Designing a minibinder against PqqD

The target is coenzyme PQQ synthesis protein D (PqqD) from Bacteroidota.

Target sequence: MKLTQGTLDKLSDILGQSDYIVRYERGNFQSGWCLLESKKVVVLNKYLDLEGKINTLLDLIPQVSIDIDKLTHESQLLYDDIIKKANLIDPA

Starting binder sequence: QPRAEMRMGMNLEGLSAEQIETSGQELMPILARILKEQGVSDELIALFEEAFDEYIAERVEKAENQ

Backbone model:
């Protein structure tokens, strides 16, 4: 996967289309997320470089609920690829 | 009663116990603020804050035992 702003945008779209609230915040913290009732929040550290932001989202997406029916065609293809690659790593 | 619908996580790889504690203390109020902006009740936010504290304490203890 290429480490570009375009890649980060596409990963963020998966979360946004599934009703995640994605926020970038300054501070001395590690990026985190929570699911509480119907609210879905992701907070990324604004100081992360592009690679750090992309890797954080790649690690997060397989761990959270994604509403596949709401994803665009492009987002579904990317999501499927992420899950496929995560399963190859996890089973090992 | 709402604990079955609370999930959370952080990127804590490679952090010391002190760094985990500091990171959690900074992130928790940010998450709580956003949840409040989204209309989550103060009562439910308080339960979330308790669960988040437990999550961080568990990770701190794990890091100290490394």
């Amino acid at each position: 996967m290429k480490l570009t702003q375009g890649t980060l945008d596409k990963l963020s779209d998966i979360l946004g289309q599934s009703d995640y609230i994605v926020r970038y915040e300054r501070g001395n913290f590690q990026s985190g997320w929570c699911l509480l009732e119907s609210k879905k929040v992701v907070v990324l550290n604004k100081y992360l470089d592009l690679e750090g932001k992309i890797n954080t989202l790649l690690d997060l997406i397989p761990q959270v609920s994604i509403d596949i029916d709401k994803l665009t065609h492009e987002s579904q293809l990317l999501y499927d690829d992420i899950i496929k690659k995560a399963n190859l790593i996890d089973p090992a | 009663q709402p604990r079955a619908e609370m999930r959370m996580g952080m990127n804590l790889e490679g952090l010391s116990a002190e760094q985990i504690e500091t990171s959690g203390q900074e992130l928790m109020p940010i998450l709580a603020r956003i949840l409040k902006e989204q209309g989550v009740s103060d009562e439910l936010i308080a339960l979330f804050e308790e669960a988040f504290d437990e999550y961080i304490a568990e990770r701190v203890e794990k890091a100290e035992n490394q």

All structures and effects on binding described here come from computational prediction, not from laboratory measurement.

Trial 1. What happens when the binder takes E26→D in its first helix and F48→Q in its second?

Result: The pair is predicted to be harmful and is dropped. D26 adds a hydrogen bond to the backbone of target F29 but stops packing against target N28. Q48 still meets target C34 and L36, although a polar amide probably suits that hydrophobic patch less than a phenyl ring does.

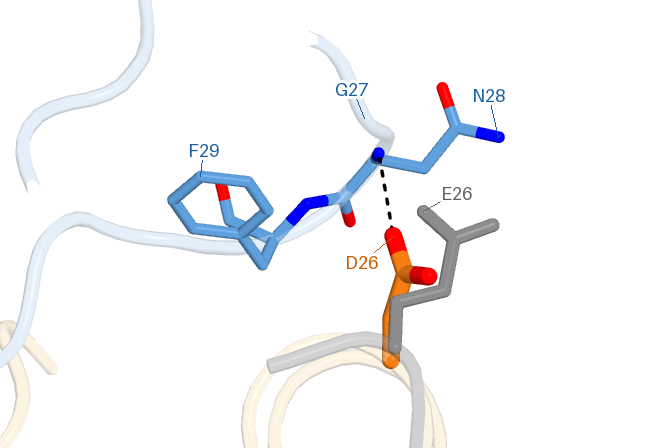
Binder E26→D beside target G27, N28 and F29, with the old side chain gray, the new one orange and target residues blue. Dashes in these pictures mark polar contacts in a single prediction; the text counts only contacts that most of the models share.

Trial 2. How does the binder fare with G9→L in its strand and S23→N in its first helix?

Result: This variant is expected to be a weaker binder. L9 keeps the backbone hydrogen bond to target W33 and adds packing on target W33 and Q63, while N23 preserves serine's contacts. However, binder M10, L27 and L31 lose contact with target Q30, G32 and V41 respectively, suggesting that the added bulk displaces its neighbors.

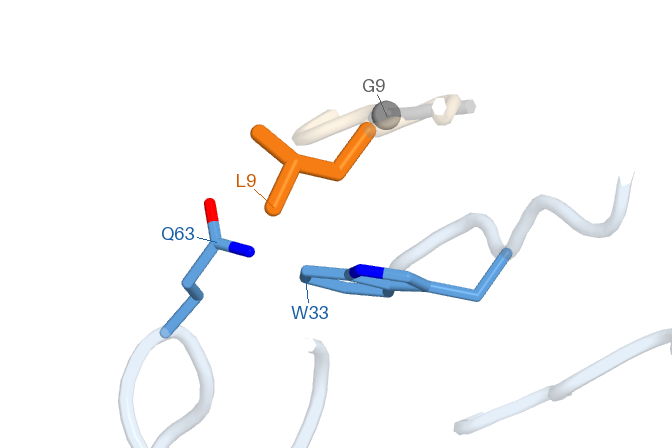
Binder G9→L beside target W33 and Q63.

Trial 3. What about N11→A, in the loop after the binder's strand, with L44→I in the second helix?

Result: The mutations are predicted to be harmless but bring no gain, so neither is kept. A11 retains the backbone hydrogen bond to target S31, which needs no particular side chain, and I44 rests against target E37 as leucine does.

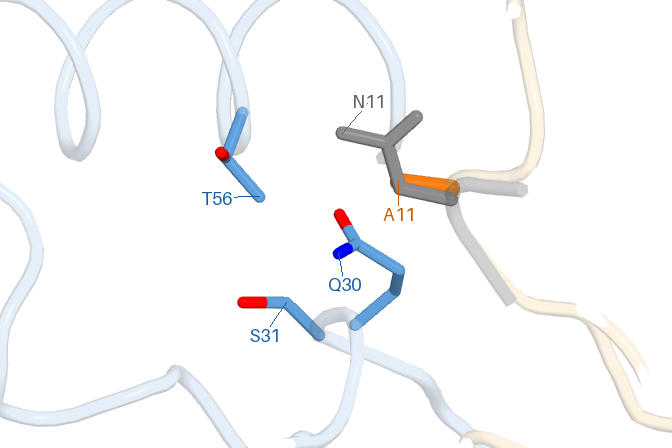
Binder N11→A near target Q30, S31 and T56.

Trial 4. What do L31→M and E37→K do in the binder's first helix?

Result: The change is computed to be unfavorable. Binder E37 forms a salt bridge with target R23, whereas lysine, positive like arginine, finds no lasting partner. M31 exchanges target V41 for G32 and W33, and binder L27 loses target G32. Either the lost charge pair or the rearranged packing could be responsible.

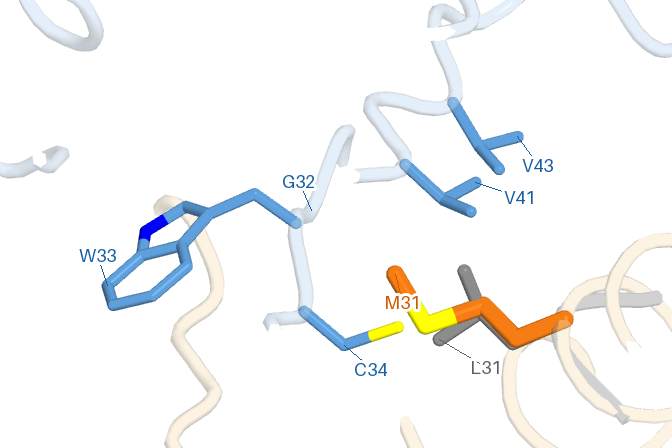
Binder L31→M among target G32, W33, C34, V41 and V43.

Trial 5. What follows from E5→K in the binder's opening loop and L27→K in its first helix?

Result: A far weaker binder is expected. Beforehand, E5 shares a backbone hydrogen bond with target E37, and L27 nestles against target F29, G32 and V43. The variant cannot be placed reliably, so its contacts are unknown, but burying a charge in leucine's hydrophobic site is a plausible cost.

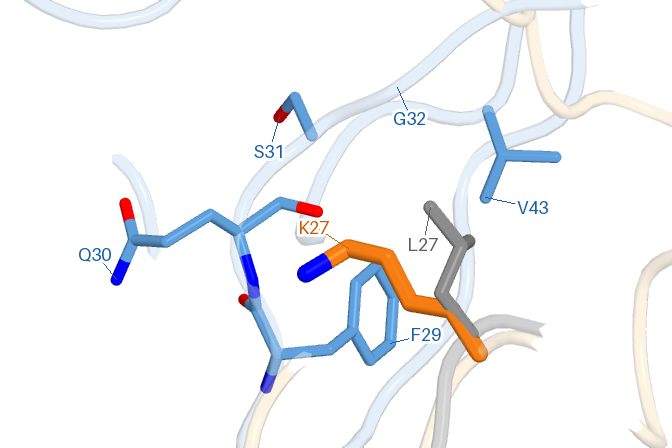
Binder L27→K, overlaid on the earlier design's pose, near target F29, G32 and V43.

Trial 6. How do T22→Y in the binder's first helix and V40→W in the following loop perform?

Result: They are predicted to be very harmful. Position 22 has no stable target contact either way. W40 packs against target K39, which valine only grazes, while binder L27 loses target G32 and binder L35 loses target C34. The large ring may disturb the fit, though these shifts hardly explain so large a drop.

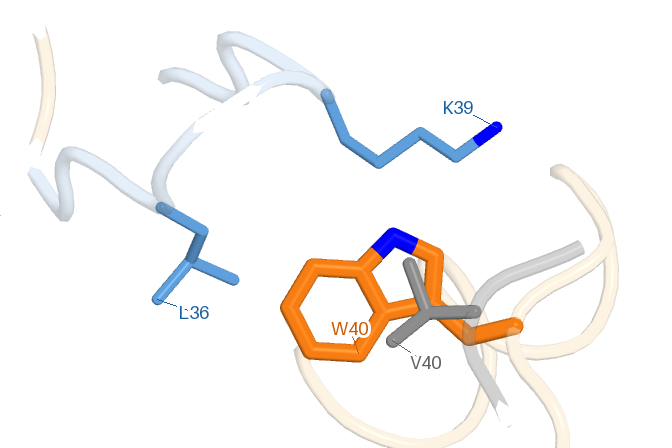
Binder V40→W beside target L36 and K39.

Trial 7. What if G9→N in the binder's strand accompanies E37→Y in its first helix?

Result: This combination is computed to be strongly unfavorable. The backbone hydrogen bond at position 9 moves from target W33 to target L35, and binder M8 leaves target C34, suggesting that the strand slips. Y37 only brushes target R23, giving up the salt bridge. The two effects cannot be separated.

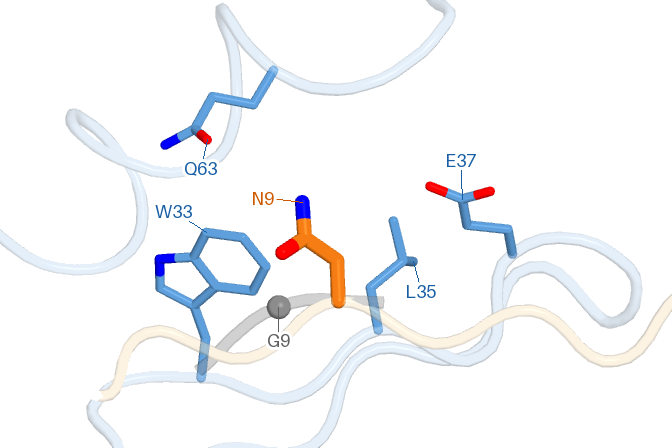
Binder G9→N near target W33, L35, E37 and Q63.

Trial 8. What comes of E5→V in the binder's opening loop and R7→S in its strand?

Result: Binding is expected to stay about the same, and the starting sequence remains the best design so far. V5 loses the backbone hydrogen bond to target E37. S7 gives up packing on target L35 and a bond to target Q63, but still touches target W33 and pairs with the target L35 backbone. New packing of binder V40 on target L36 and K39 may compensate.

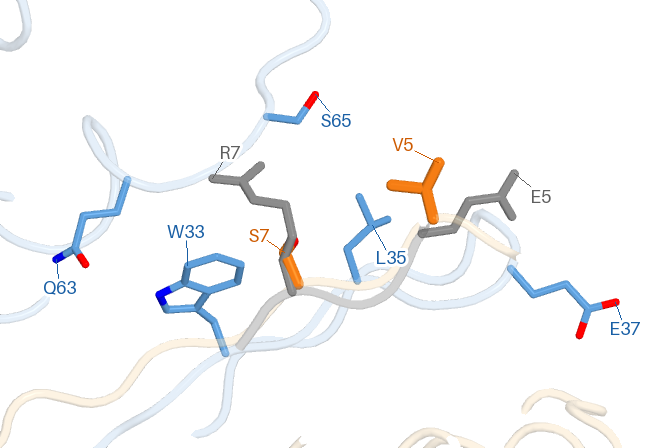
Binder R7→S and E5→V near target W33, L35, E37 and Q63.

Trial 9. How does the binder respond to M10→F in the strand and L27→N in the first helix?

Result: The pair is predicted to be severely harmful. Position 10 shifts from target Q30 to G32. N27 keeps target F29 and bonds to the target Q30 backbone but leaves target G32 and V43, while binder L31 loses target C34 and V41. A polar residue may loosen this hydrophobic cluster.

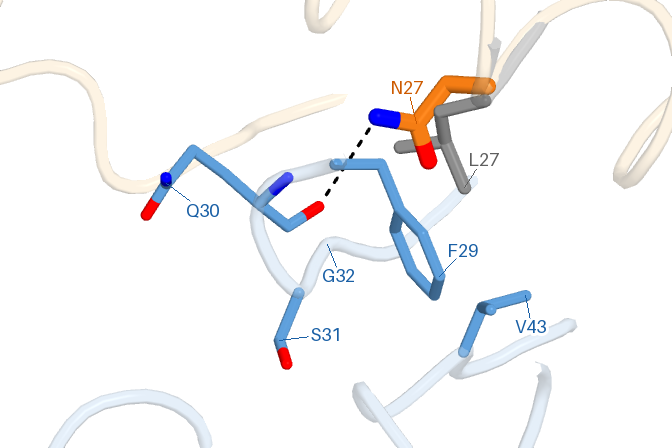
Binder L27→N beside target F29, Q30, G32 and V43.

Trial 10. What is the effect of M6→V in the binder's strand with N11→Q in the loop beyond it?

Result: These mutations are predicted to be helpful, and both enter the best design so far. V6 lies against target L36, as methionine does. Q11 keeps the backbone bond to target S31 and adds packing and a hydrogen bond with target T56. Glutamine's longer reach is a likely contributor, though it is not tested alone.

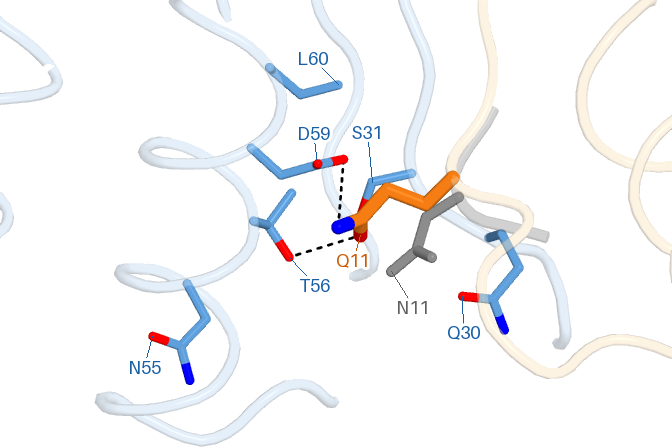
Binder N11→Q near target S31, T56 and D59.

Trial 11. What do I30→M in the first helix and L44→N in the second do to this updated binder?

Result: The change is computed to be neutral and is not kept. M30 holds target E25 and F29 but loses target V43, while binder L31 gains target W33. N44 replaces packing against target E37 with a hydrogen bond. These exchanges may roughly cancel.

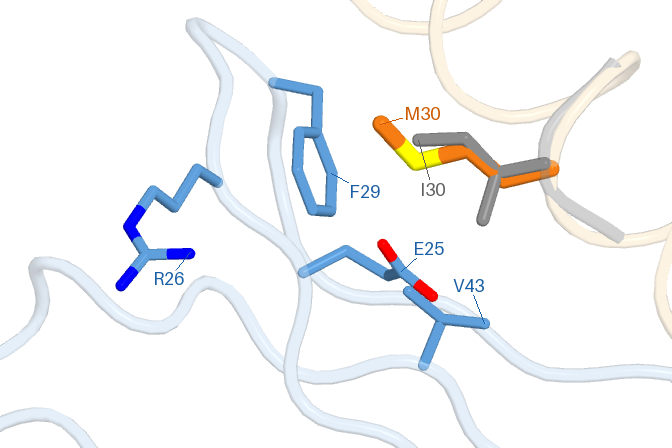
Binder I30→M beside target E25, F29 and V43.

Trial 12. What happens with S23→Y and I34→Y, both in the binder's first helix?

Result: The variant is expected to be a much weaker binder. In the best design so far, S23 bonds to the backbone of target Q30, and I34 sits against target R23 and V41. Tyrosines may be too large for these sites, but no dependable bound arrangement emerges to show this.

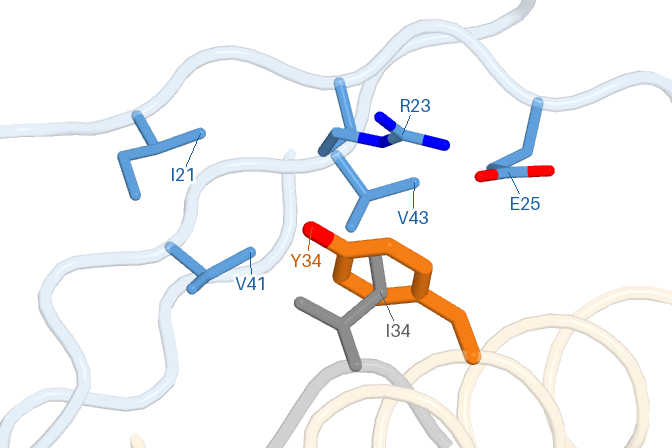
Binder I34→Y near target I21, R23 and V41.

Trial 13. How does the binder fare with R7→E in its strand and T22→R in its first helix?

Result: The pair is computed to be favorable and is carried forward. E7 keeps arginine's packing on target W33 and its backbone bond with target L35. R22 just grazes target N28, where threonine has no lasting contact, and binder E26 loses target G27. These contacts do not explain the gain.

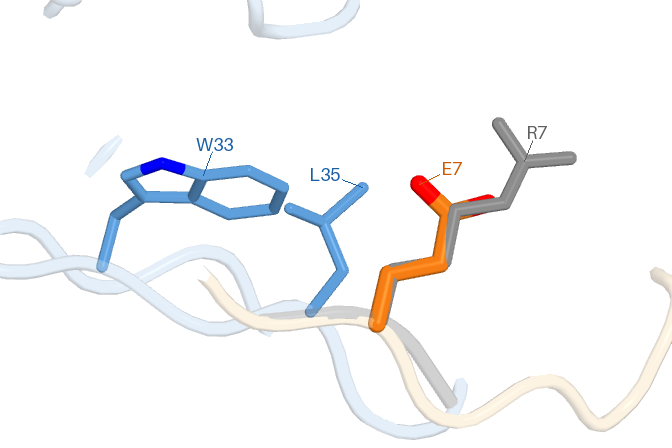
Binder R7→E beside target W33 and L35.

Trial 14. What about M10→D in the binder's strand with L27→W in its first helix?

Result: Together they are predicted to be very harmful. W27 keeps leucine's partners and adds target W33, while D10 abandons target Q30. Despite some new packing elsewhere, binder G9 and Q11 lose their backbone bonds to target W33 and S31. The bulky ring, the new charge or both may pry the strand away.

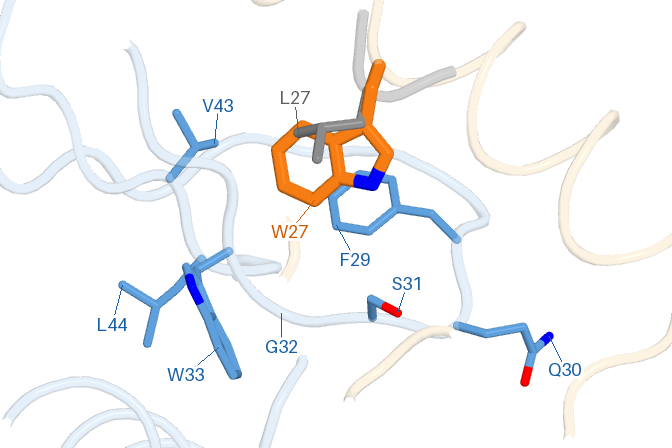
Binder L27→W among target F29, G32, W33 and V43.

Trial 15. What do L44→A and F48→M do in the binder's second helix?

Result: They are predicted to be harmless, but the best design so far stands. A44 only skims target E37, and position 48 moves from target C34 to L36. Binder M8 and L35 also lose target C34, perhaps offset by new packing from binder E7 and M10. Unlike the earlier glutamine, methionine keeps position 48 hydrophobic.

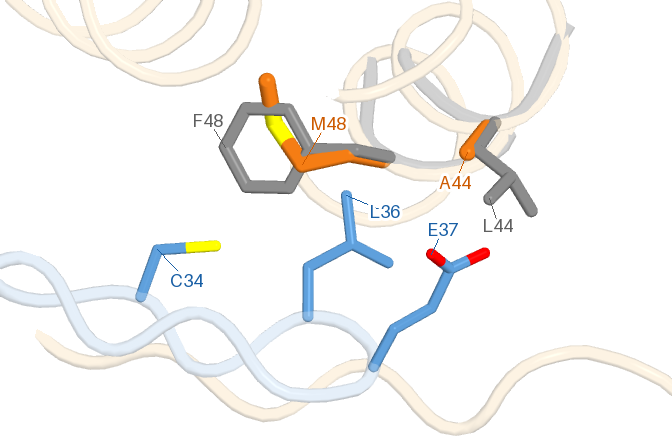
Binder F48→M and L44→A near target C34, L36 and E37.

Trial 16. What comes of A4→P and E5→R in the binder's opening loop?

Result: A stronger binder is expected, and both mutations are kept. In the preceding design, A4 and E5 touch the target only lightly. Now P4 packs against target E37, while R5 lies on target L35 and hydrogen-bonds through its backbone to target E37. Proline may steady the loop and arginine may suit the nearby negative charge, outweighing the loss of binder Q38's bond to target K39 and binder L44's packing on target E37.

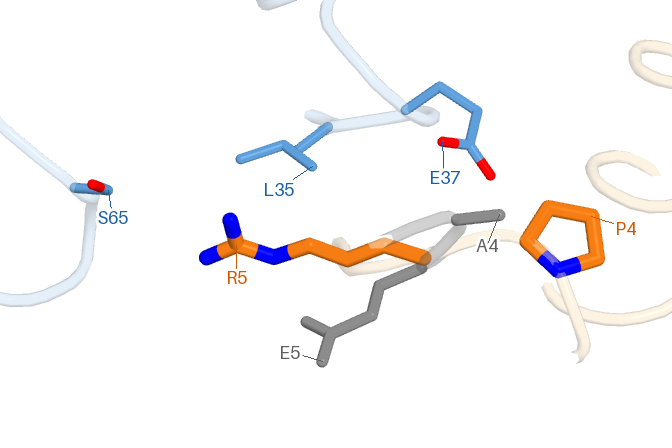
Binder E5→R and A4→P beside target L35, E37 and S65.

Trial 17. What if the binder takes E7→R in its strand and Q11→M in the adjoining loop?

Result: The combination is computed to be neutral and is not adopted. R7 adds packing on target L35. M11 keeps the backbone bond to target S31 and trades hydrogen bonds with target T56 and D59 for packing across target S31, T56, D59 and L60. Reaching this target helix may matter more than polarity.

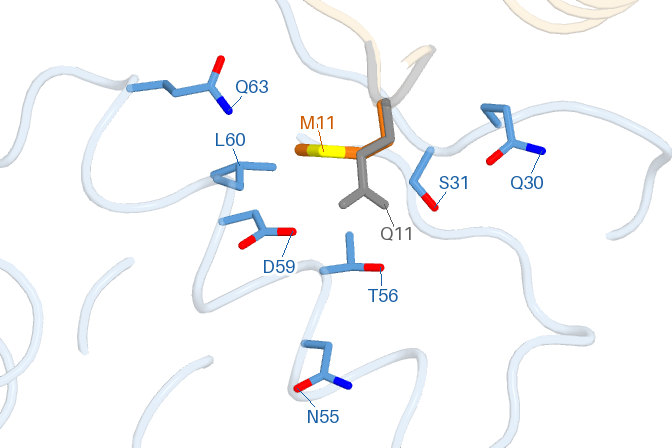
Binder Q11→M near target S31, T56, D59 and L60.

The best design overall comes from trial 16 and carries A4→P, E5→R, M6→V, R7→E, N11→Q and T22→R. It is expected to be a far stronger binder than the start, and its interface is predicted with confidence.

Final binder sequence: QPRPRVEMGMQLEGLSAEQIERSGQELMPILARILKEQGVSDELIALFEEAFDEYIAERVEKAENQ

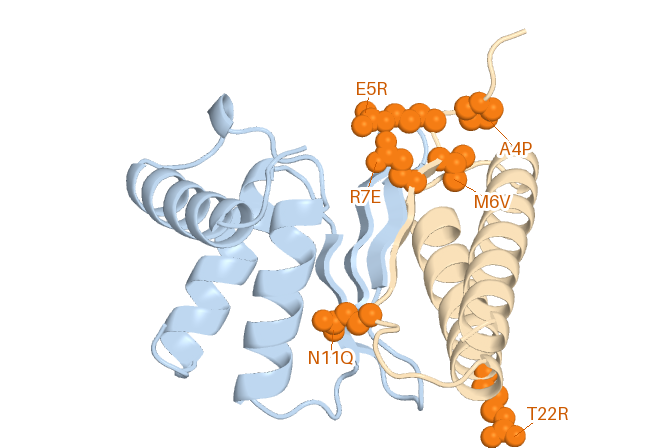
The final complex, with the target pale blue, the binder pale orange and side chains that differ from the start as orange spheres.

Because the mutations come in pairs, the preferences of single positions are inferences. The predictions favor a binder whose backbone at positions 5, 7, 9 and 11 pairs with target E37, L35, W33 and S31. Along this stretch they favor proline and arginine at 4 and 5, glycine at 9, and a side chain at 11 long enough to reach target T56. The binder's V6, E7 and R22 accompany gains without a clear structural reason, and positions 7 and 44 tolerate varied chemistry.

In the binder's helices, the predictions favor medium-sized hydrophobic residues at 27, 30, 31, 34 and 35, covering target F29, C34, L36, V41 and V43, along with a hydrophobic residue at 48, serine at 23 and glutamate at 37. They disfavor designs that put charge, polarity or a large ring at 27, replace methionine at 10, enlarge 9 or 23, or bring bulky aromatics to 22, 34 or 40.